A phenylalanine on a strand of the target, a GRAM domain-containing protein from an unclassified Synechococcus, lay at the heart of the site for this antibody Fv. Around it were other nonpolar side chains, with a patch of positive charge nearby. Every structure and binding outcome described here was computed, and none was measured in an assay.

Target sequence: MQTKLEAGEAILRKSPANHQRGIEAVGGRLYLTQQRLIFEAHAFNVQTGATVVPLPSITALRKDWTLLFGAIPVFPNCLVVSSQAGEDNRFTLFRRTPWIEEIQKLKGMT

Starting antibody: VH: QVQLKESGPGLVQPSQTLSLTCTVSGFSLTNDVFNWVRQATGRGLEWMGGVFNEELMKYNSALKSRLTITRDTSKSQVFLKMHSLQSEDTATYYCARQLIDDDDPRFGFDAWGQGTTVTVSS VL: DIQMTQSPASLSASLGETVTIECRASEDYIFFVAWYQQKPGKSPQLLIYNIDELETGVPSRFSGSGSGTQYSLKINSLQSEDVASYFCQHLFGTHWTFGGGTKLELK

Structure prediction before any mutation:
Amino acid sequence: MQTKLEAGEAILRKSPANHQRGIEAVGGRLYLTQQRLIFEAHAFNVQTGATVVPLPSITALRKDWTLLFGAIPVFPNCLVVSSQAGEDNRFTLFRRTPWIEEIQKLKGMT
Amino acid sequence: QVQLKESGPGLVQPSQTLSLTCTVSGFSLTNDVFNWVRQATGRGLEWMGGVFNEELMKYNSALKSRLTITRDTSKSQVFLKMHSLQSEDTATYYCARQLIDDDDPRFGFDAWGQGTTVTVSS
Amino acid sequence: DIQMTQSPASLSASLGETVTIECRASEDYIFFVAWYQQKPGKSPQLLIYNIDELETGVPSRFSGSGSGTQYSLKINSLQSEDVASYFCQHLFGTHWTFGGGTKLELK
């Protein structure tokens, strides 16, 4: 993991994932901490940084199909994370339910 | 347990249309994805396409122009029609299932038919 | 087009050896990967789903691994019933693409 965690912040869950950014899809790893979701692409050069979604900013979580180019259904394995910033973050995961439950639990504690 | 069985003609003429049926028996969920995969003798596996539901089908781009895959859920059958057969279409044709778990879909074809051999005469 | 390169195309090994079969994608778009065993005259059978999970009834001497563009099937302690062809499979876009296969024989 390249992203620096804050004091007292720990990785609670991690998984291989795809992240869709507009029409692009990139492979990487998704991490859950007490504070945020962190996506790190596999990219050869990791200096481009990570995608971070603070848990308080999350407005909705839902299951959906993974879409190619934002439109073409591929497989029903997508977790959609809606946030206050407006754009959805779409992650392809092997197991979505544990992620949804744990995020909801962490948000309820806050 | 789900069981899959392919049926159709064993010998066809060039430029004819191939019609194959996959009969699905045993336990099967309505959300399961059914696929056609072919294999020429001594060759690898080629995914031809799949039917996700009665409105959603996906095709190998190389075959798309002459291939139709459909599903009749009430008869537990999946169909393949392929036009303009050539000798390169000689192969064993398999029906295969992708199980769709509502929570955690598994990527892989977990059930296969025994296959049906189609020869396109030269 | 995404190309899958499966290697080696053929492999001879002795009983009790550990063998590794590799599958490489031409793009670094993440894939869900499955592995199949096909014995002569038989249909393919699922060995590994979701990169590294064993299908029910598959011996623990089989294992899958990989990430990014590189994926492997390992067979520890090769047995005579493992003589077969092996195929990787991945999803790219809406296509389920198979590797070219590896024919495994005993020495």

Residues are numbered sequentially along each chain, without an antibody numbering scheme. In the starting design, the first lead, heavy-chain Gln98, Ile100 and Pro105 and light-chain Leu91 surrounded that phenylalanine, target Phe75. Light-chain Phe32, Asn50 and Ile51 covered target Phe94, while heavy-chain Phe52 and Leu56 met target Trp65. Salt bridges joined heavy-chain Asp103 to target Lys63 and light-chain Glu53 to target Arg95.

The first trial was heavy-chain D104Y + light-chain I51W, and its predicted association with the target was disfavored relative to the current lead. Asp104 in CDR-H3 had grazed target Phe94 and Arg95, and Ile51 in CDR-L2 had rested against Phe94. The variant could not be placed reliably. Two bulky rings may have crowded this region, but their effects could not be separated.

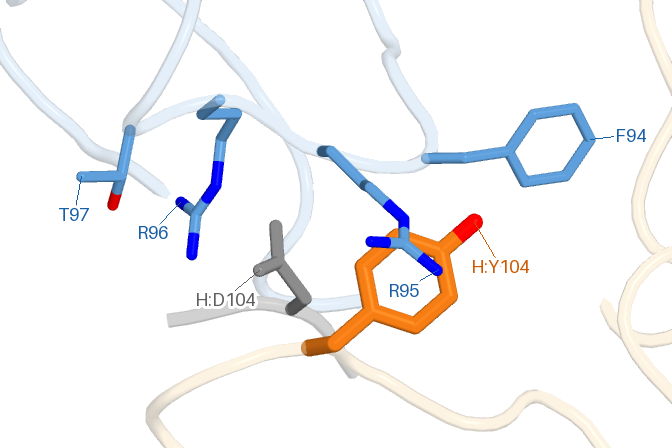
Heavy-chain D104Y laid onto the earlier design's pose near target Phe94, Arg95, Arg96 and Thr97, with the old side chain gray, the new one orange and target residues blue. Throughout, dashed lines are the polar contacts of just the one model drawn; a bond that most other predictions lack is treated as absent in the text.

The sequence containing heavy-chain R106K, tried next, was predicted to bind about as tightly as the current lead. Arginine and lysine both kept a positive charge in CDR-H3 and only brushed target Phe75. Heavy-chain Phe107 gained contact with target Phe94, to no evident benefit, and the swap was not kept.

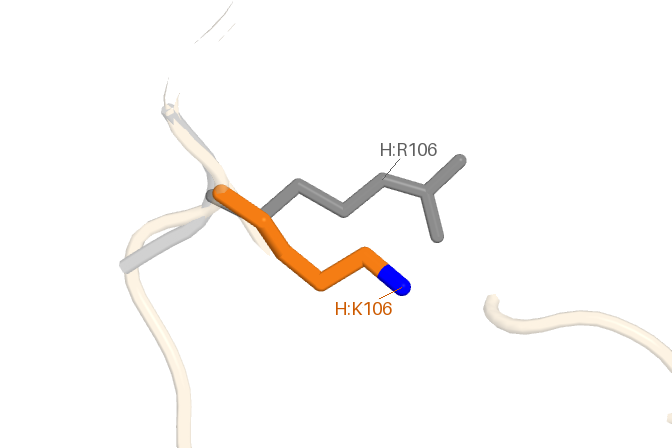
Heavy-chain R106K, with no target residue close enough to be drawn.

For heavy-chain E54K + light-chain F32A, computed binding strength seemed higher than for the current lead. Position 54 in CDR-H2 had no lasting target contact with either charge. In CDR-L1, Phe32 had touched target Asn77, Thr92 and Phe94, whereas alanine touched only Phe94, and light-chain Tyr29 now lay against target Asn18. Removing the ring may have let the loop settle more comfortably, although neither swap was tested alone. Both were carried forward.

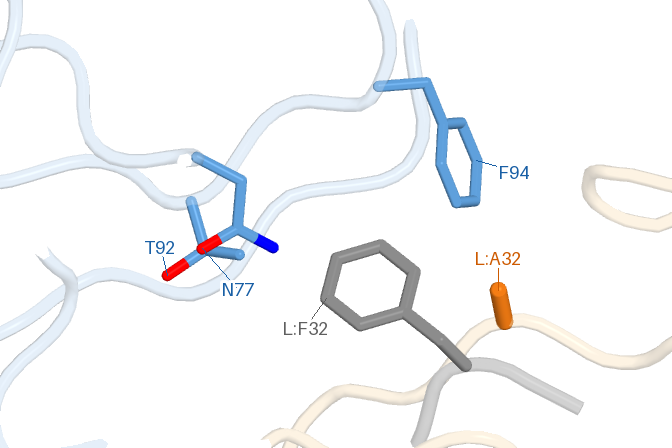
Light-chain F32A beside target Asn77, Thr92 and Phe94.

With heavy-chain D104F + light-chain Y29R, the modelled association was less favorable than the new lead's. In that lead, Asp104 lay against target Arg95 and hydrogen-bonded to the Arg96 backbone, while Tyr29 hydrogen-bonded to target Asn18 and touched Ala25. No dependable pose emerged for the variant. Losing an acid beside the target's arginines, or trading the tyrosine ring for a positive charge, could have been responsible.

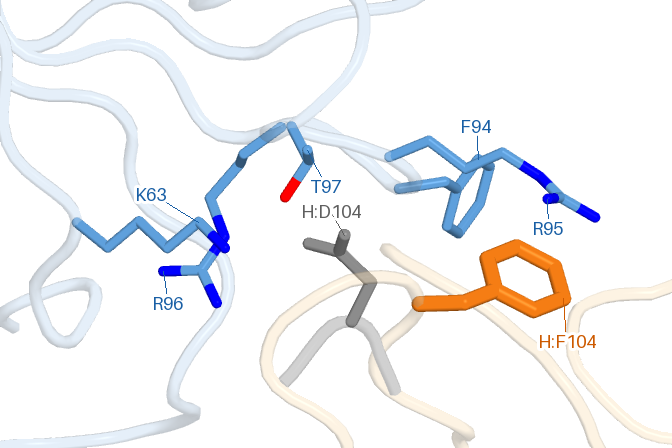
Heavy-chain D104F near target Lys63, Phe94, Arg95, Arg96 and Thr97.

The sequence with heavy-chain D102V + light-chain Y29F was predicted to bind far more loosely. Asp102 had only skimmed target Lys63, but valine removed a negative charge near the basic patch. Phenylalanine kept the ring of Tyr29 without its hydroxyl, the likely partner of target Asn18. Either polar group may have mattered, though the pose was too uncertain to tell.

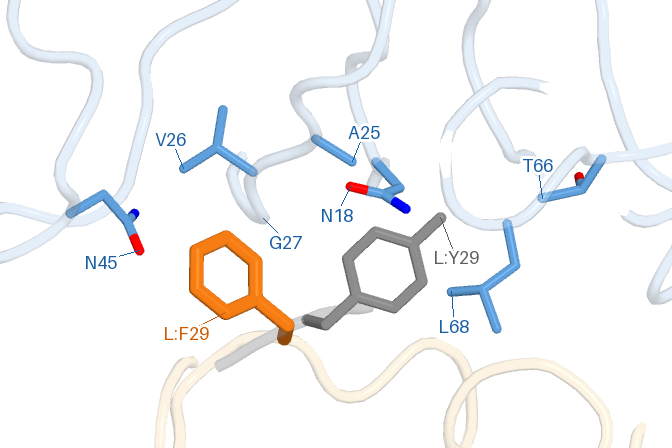
Light-chain Y29F laid onto the earlier design's pose, near target residues including Asn18 and Ala25.

Expected binding strength for light-chain Y49H was far lower than for the current lead. This framework tyrosine had made only glancing contact with target Arg95, and the histidine variant had no clear placement. So slight a contact does not explain the loss. Tyr49 may instead have supported the neighboring loops, a role that a smaller, more polar ring could fill poorly.

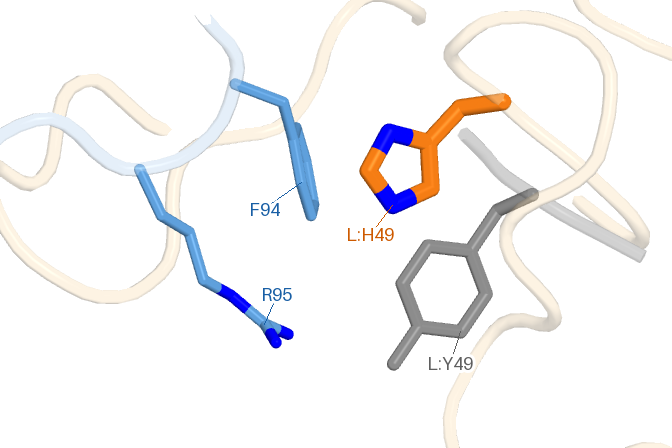
Light-chain Y49H near target Phe94 and Arg95.

For the binder carrying heavy-chain I100L + light-chain F92V, predicted association was on par with the current lead. Leucine kept isoleucine's contact with target Phe75 and also reached Pro76, while position 92 in CDR-L3 had no persistent contact before or after. Light-chain Tyr29 lost its packing against target Asn18. The surface around Phe75 seemed to accept either aliphatic isomer, and the lead stayed unchanged.

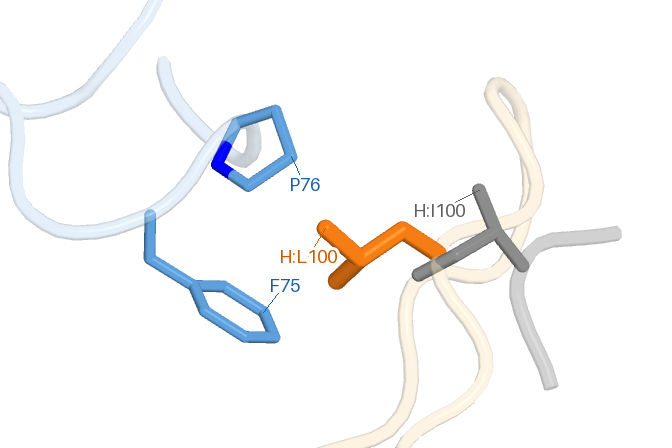
Heavy-chain I100L beside target Phe75 and Pro76.

The sequence containing heavy-chain R106K + light-chain I30R bound far more loosely in the prediction. Arg106 had no steady hold on the target in the lead, Ile30 in CDR-L1 only brushed target Asn18, and the variant's position was unresolved. R106K had been neutral in the starting design, so suspicion fell on I30R, whose long, charged side chain might have unsettled its loop.

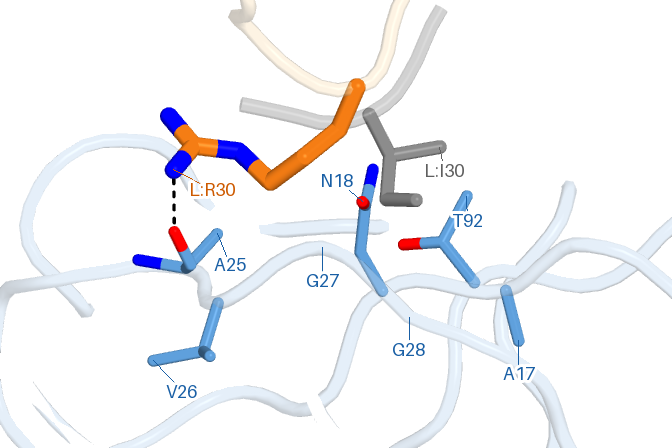
Light-chain I30R near target residues including Ala17, Asn18, Ala25 and Thr92.

Predicted binding strength for heavy-chain I100V came out higher than for the current lead. Valine, one carbon smaller, gave up steady contact with target Phe75, and light-chain Tyr29 lost its packing against target Asn18 and Ala25. However, heavy-chain Asp102 gained a hydrogen bond to target Thr97, and Asp104 gained packing against target Arg96, with which it formed a salt bridge. Because leucine had brought no gain, the smaller size plausibly helped the acidic stretch of CDR-H3 approach the target. This variant became the lead.

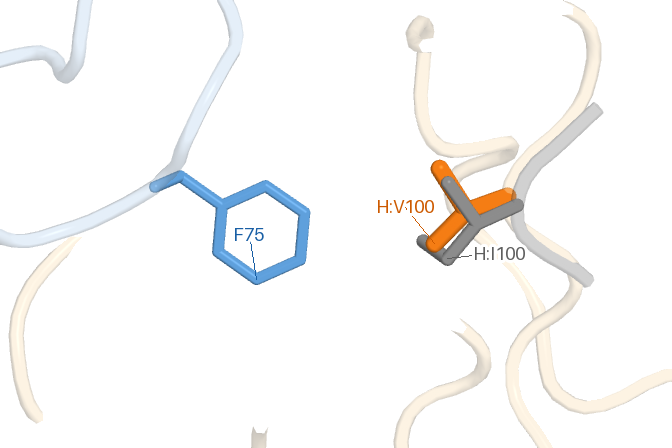
Heavy-chain I100V near target Phe75.

Association of the binder carrying heavy-chain D104E + light-chain D28Q was computed to be less favorable. The longer glutamate kept the contacts with target Arg95 and Arg96, adding a salt bridge to Lys63 and hydrogen bonds to Thr97. Meanwhile, heavy-chain Asp102 lost its own bond to Thr97, and light-chain position 28 lost both its charge and a faint touch on target Phe44. The contacts do not readily explain the decline, a reminder that extra polar bonds need not make a better design.

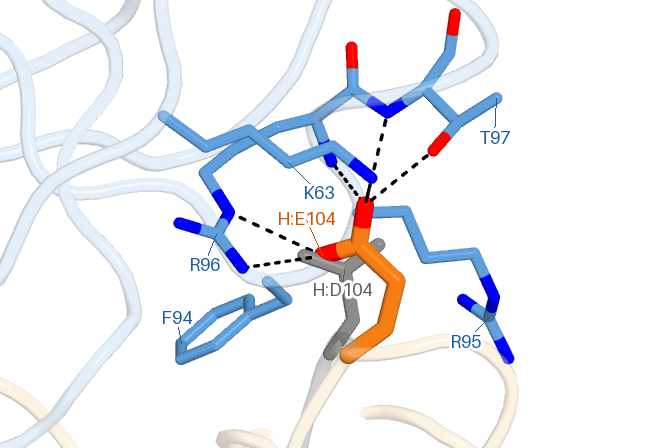
Heavy-chain D104E near target Lys63, Phe94, Arg95, Arg96 and Thr97.

The sequence with heavy-chain D103Q + light-chain N50P was expected to bind much more loosely. Asp103 had hydrogen-bonded through its backbone to target Arg96, and Asn50 had rested on target Phe94. The variant yielded no trustworthy pose. Glutamine removed a charge near the basic patch, and proline restricts the backbone and may have distorted CDR-L2, so either could have contributed.

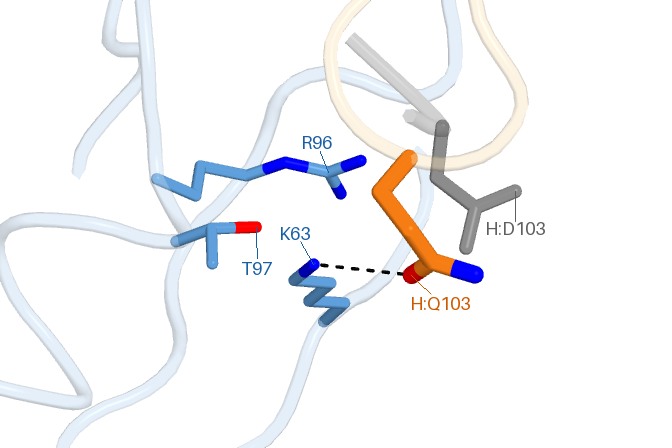
Heavy-chain D103Q near target Lys63, Arg96 and Thr97.

For heavy-chain F52Y + light-chain F92W, modelled binding strength seemed level with the current lead. Phe52 had touched target Trp65 and Phe75, and tyrosine retained only Phe75. Tryptophan at light-chain position 92 just reached target Thr92. Keeping both positions aromatic appeared tolerable, but neither swap was adopted.

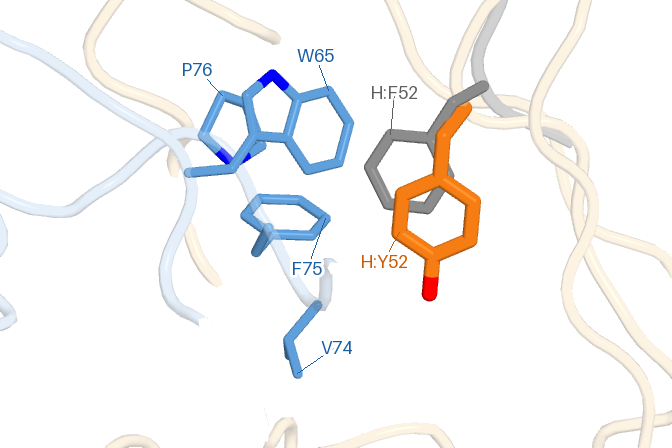
Heavy-chain F52Y near target Trp65, Val74, Phe75 and Pro76.

With heavy-chain L56Y + heavy-chain D104S, predicted association was strongly disfavored. Leu56 in CDR-H2 had leaned on target Trp65, and Asp104 had engaged target Arg95 and Arg96. The variant could not be positioned with confidence. Serine cannot form a salt bridge, and tyrosine may have fitted poorly beside Trp65. Every replacement of Asp104 had now fared worse, suggesting that both its charge and its short reach suited the site, though each had come with a second swap.

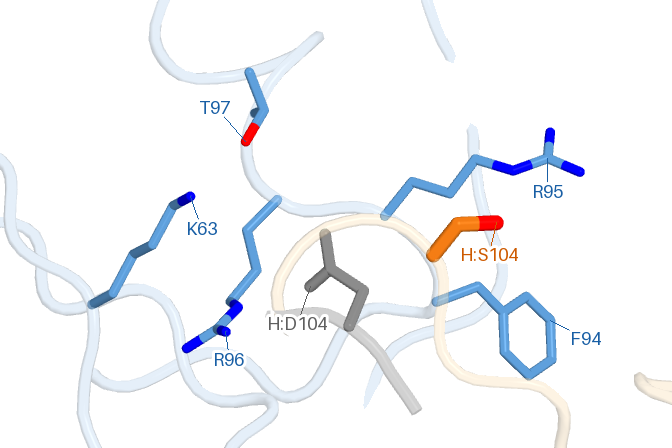
Heavy-chain D104S near target Lys63, Phe94, Arg95, Arg96 and Thr97.

The sequence containing heavy-chain F52L + heavy-chain D103K was predicted to bind more loosely. Leucine lost the ring's contact with target Phe75 and scarcely reached Trp65. Lys103 preserved the backbone hydrogen bond to target Arg96 but brought positive charge to an already basic patch. Heavy-chain Asp102 also let go of target Thr97, and Pro105 of target Pro76. Poorer packing and charge repulsion were both plausible causes.

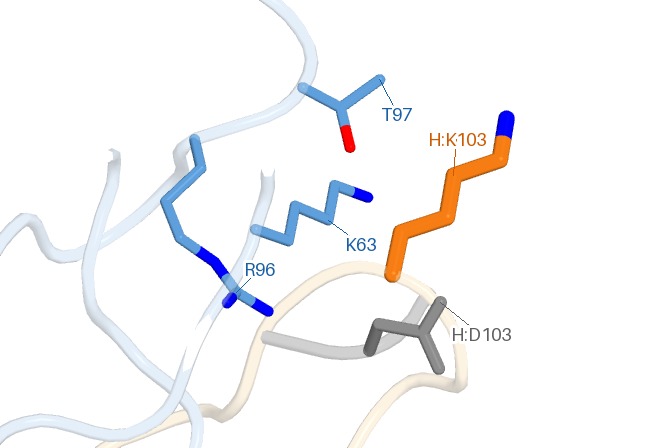
Heavy-chain D103K near target Lys63, Arg96 and Thr97.

Computed binding strength for heavy-chain P105V + light-chain G93L was far higher than for the current lead. Valine kept proline's contacts with target Phe75, Pro76 and Asn77 while freeing the CDR-H3 backbone. In CDR-L3, glycine had merely grazed target Val74, whereas leucine supplied a nonpolar side chain against target Leu68. The pose shifted, and target Trp65 exchanged heavy-chain Phe52 and Leu56 for Asn31. Heavy-chain Leu56 moved to target Ile72 and Val100 met Phe75, while Asp102 lost its bond to Thr97. Better hydrophobic fit may explain the gain, but neither swap could be credited alone. Both were kept.

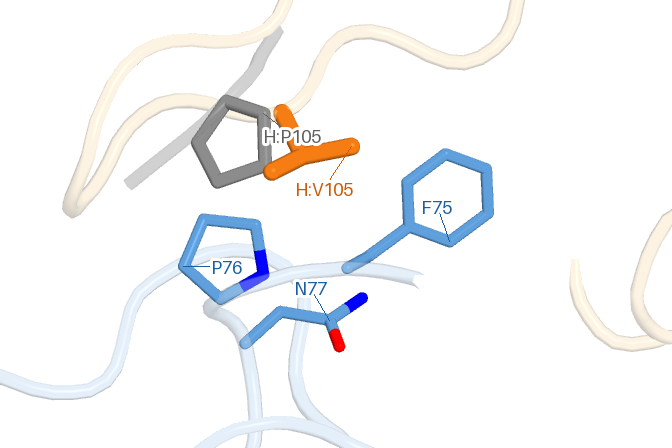
Heavy-chain P105V beside target Phe75, Pro76 and Asn77.

That variant was the best overall, carrying heavy-chain E54K + I100V + P105V and light-chain F32A + G93L. It was predicted to bind far better than the starting design, with moderate confidence in its interface.

Final antibody: VH: QVQLKESGPGLVQPSQTLSLTCTVSGFSLTNDVFNWVRQATGRGLEWMGGVFNKELMKYNSALKSRLTITRDTSKSQVFLKMHSLQSEDTATYYCARQLVDDDDVRFGFDAWGQGTTVTVSS VL: DIQMTQSPASLSASLGETVTIECRASEDYIFAVAWYQQKPGKSPQLLIYNIDELETGVPSRFSGSGSGTQYSLKINSLQSEDVASYFCQHLFLTHWTFGGGTKLELK

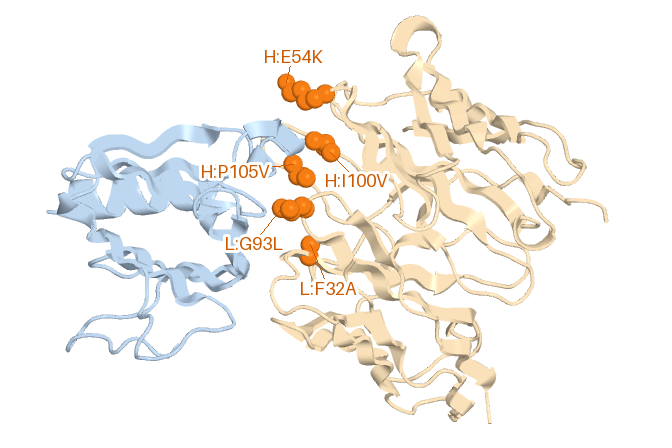
The whole final complex, with the target pale blue, the binder pale orange and side chains that differ from the start shown as orange spheres.

Against this target, the predictions favor a largely nonpolar cradle for Phe75, formed by an aromatic ring at heavy-chain 52, compact valines at 100 and 105, heavy-chain Gln98 and Phe107, and light-chain Leu91. Target Phe94 was best served by light-chain Phe31, a small Ala32 and Asn50, and target Leu68 by an aliphatic side chain at light-chain 93. For target Lys63, Arg95 and Arg96, the predictions favor aspartates at heavy-chain 102 to 104, backed by light-chain Glu53. They argue against neutralizing or reversing those charges, lengthening Asp104, or replacing light-chain Tyr49. More tentatively, since these swaps came in pairs, they favor keeping light-chain Tyr29 and avoiding arginine at light-chain 30, proline at 50 and tryptophan at 51.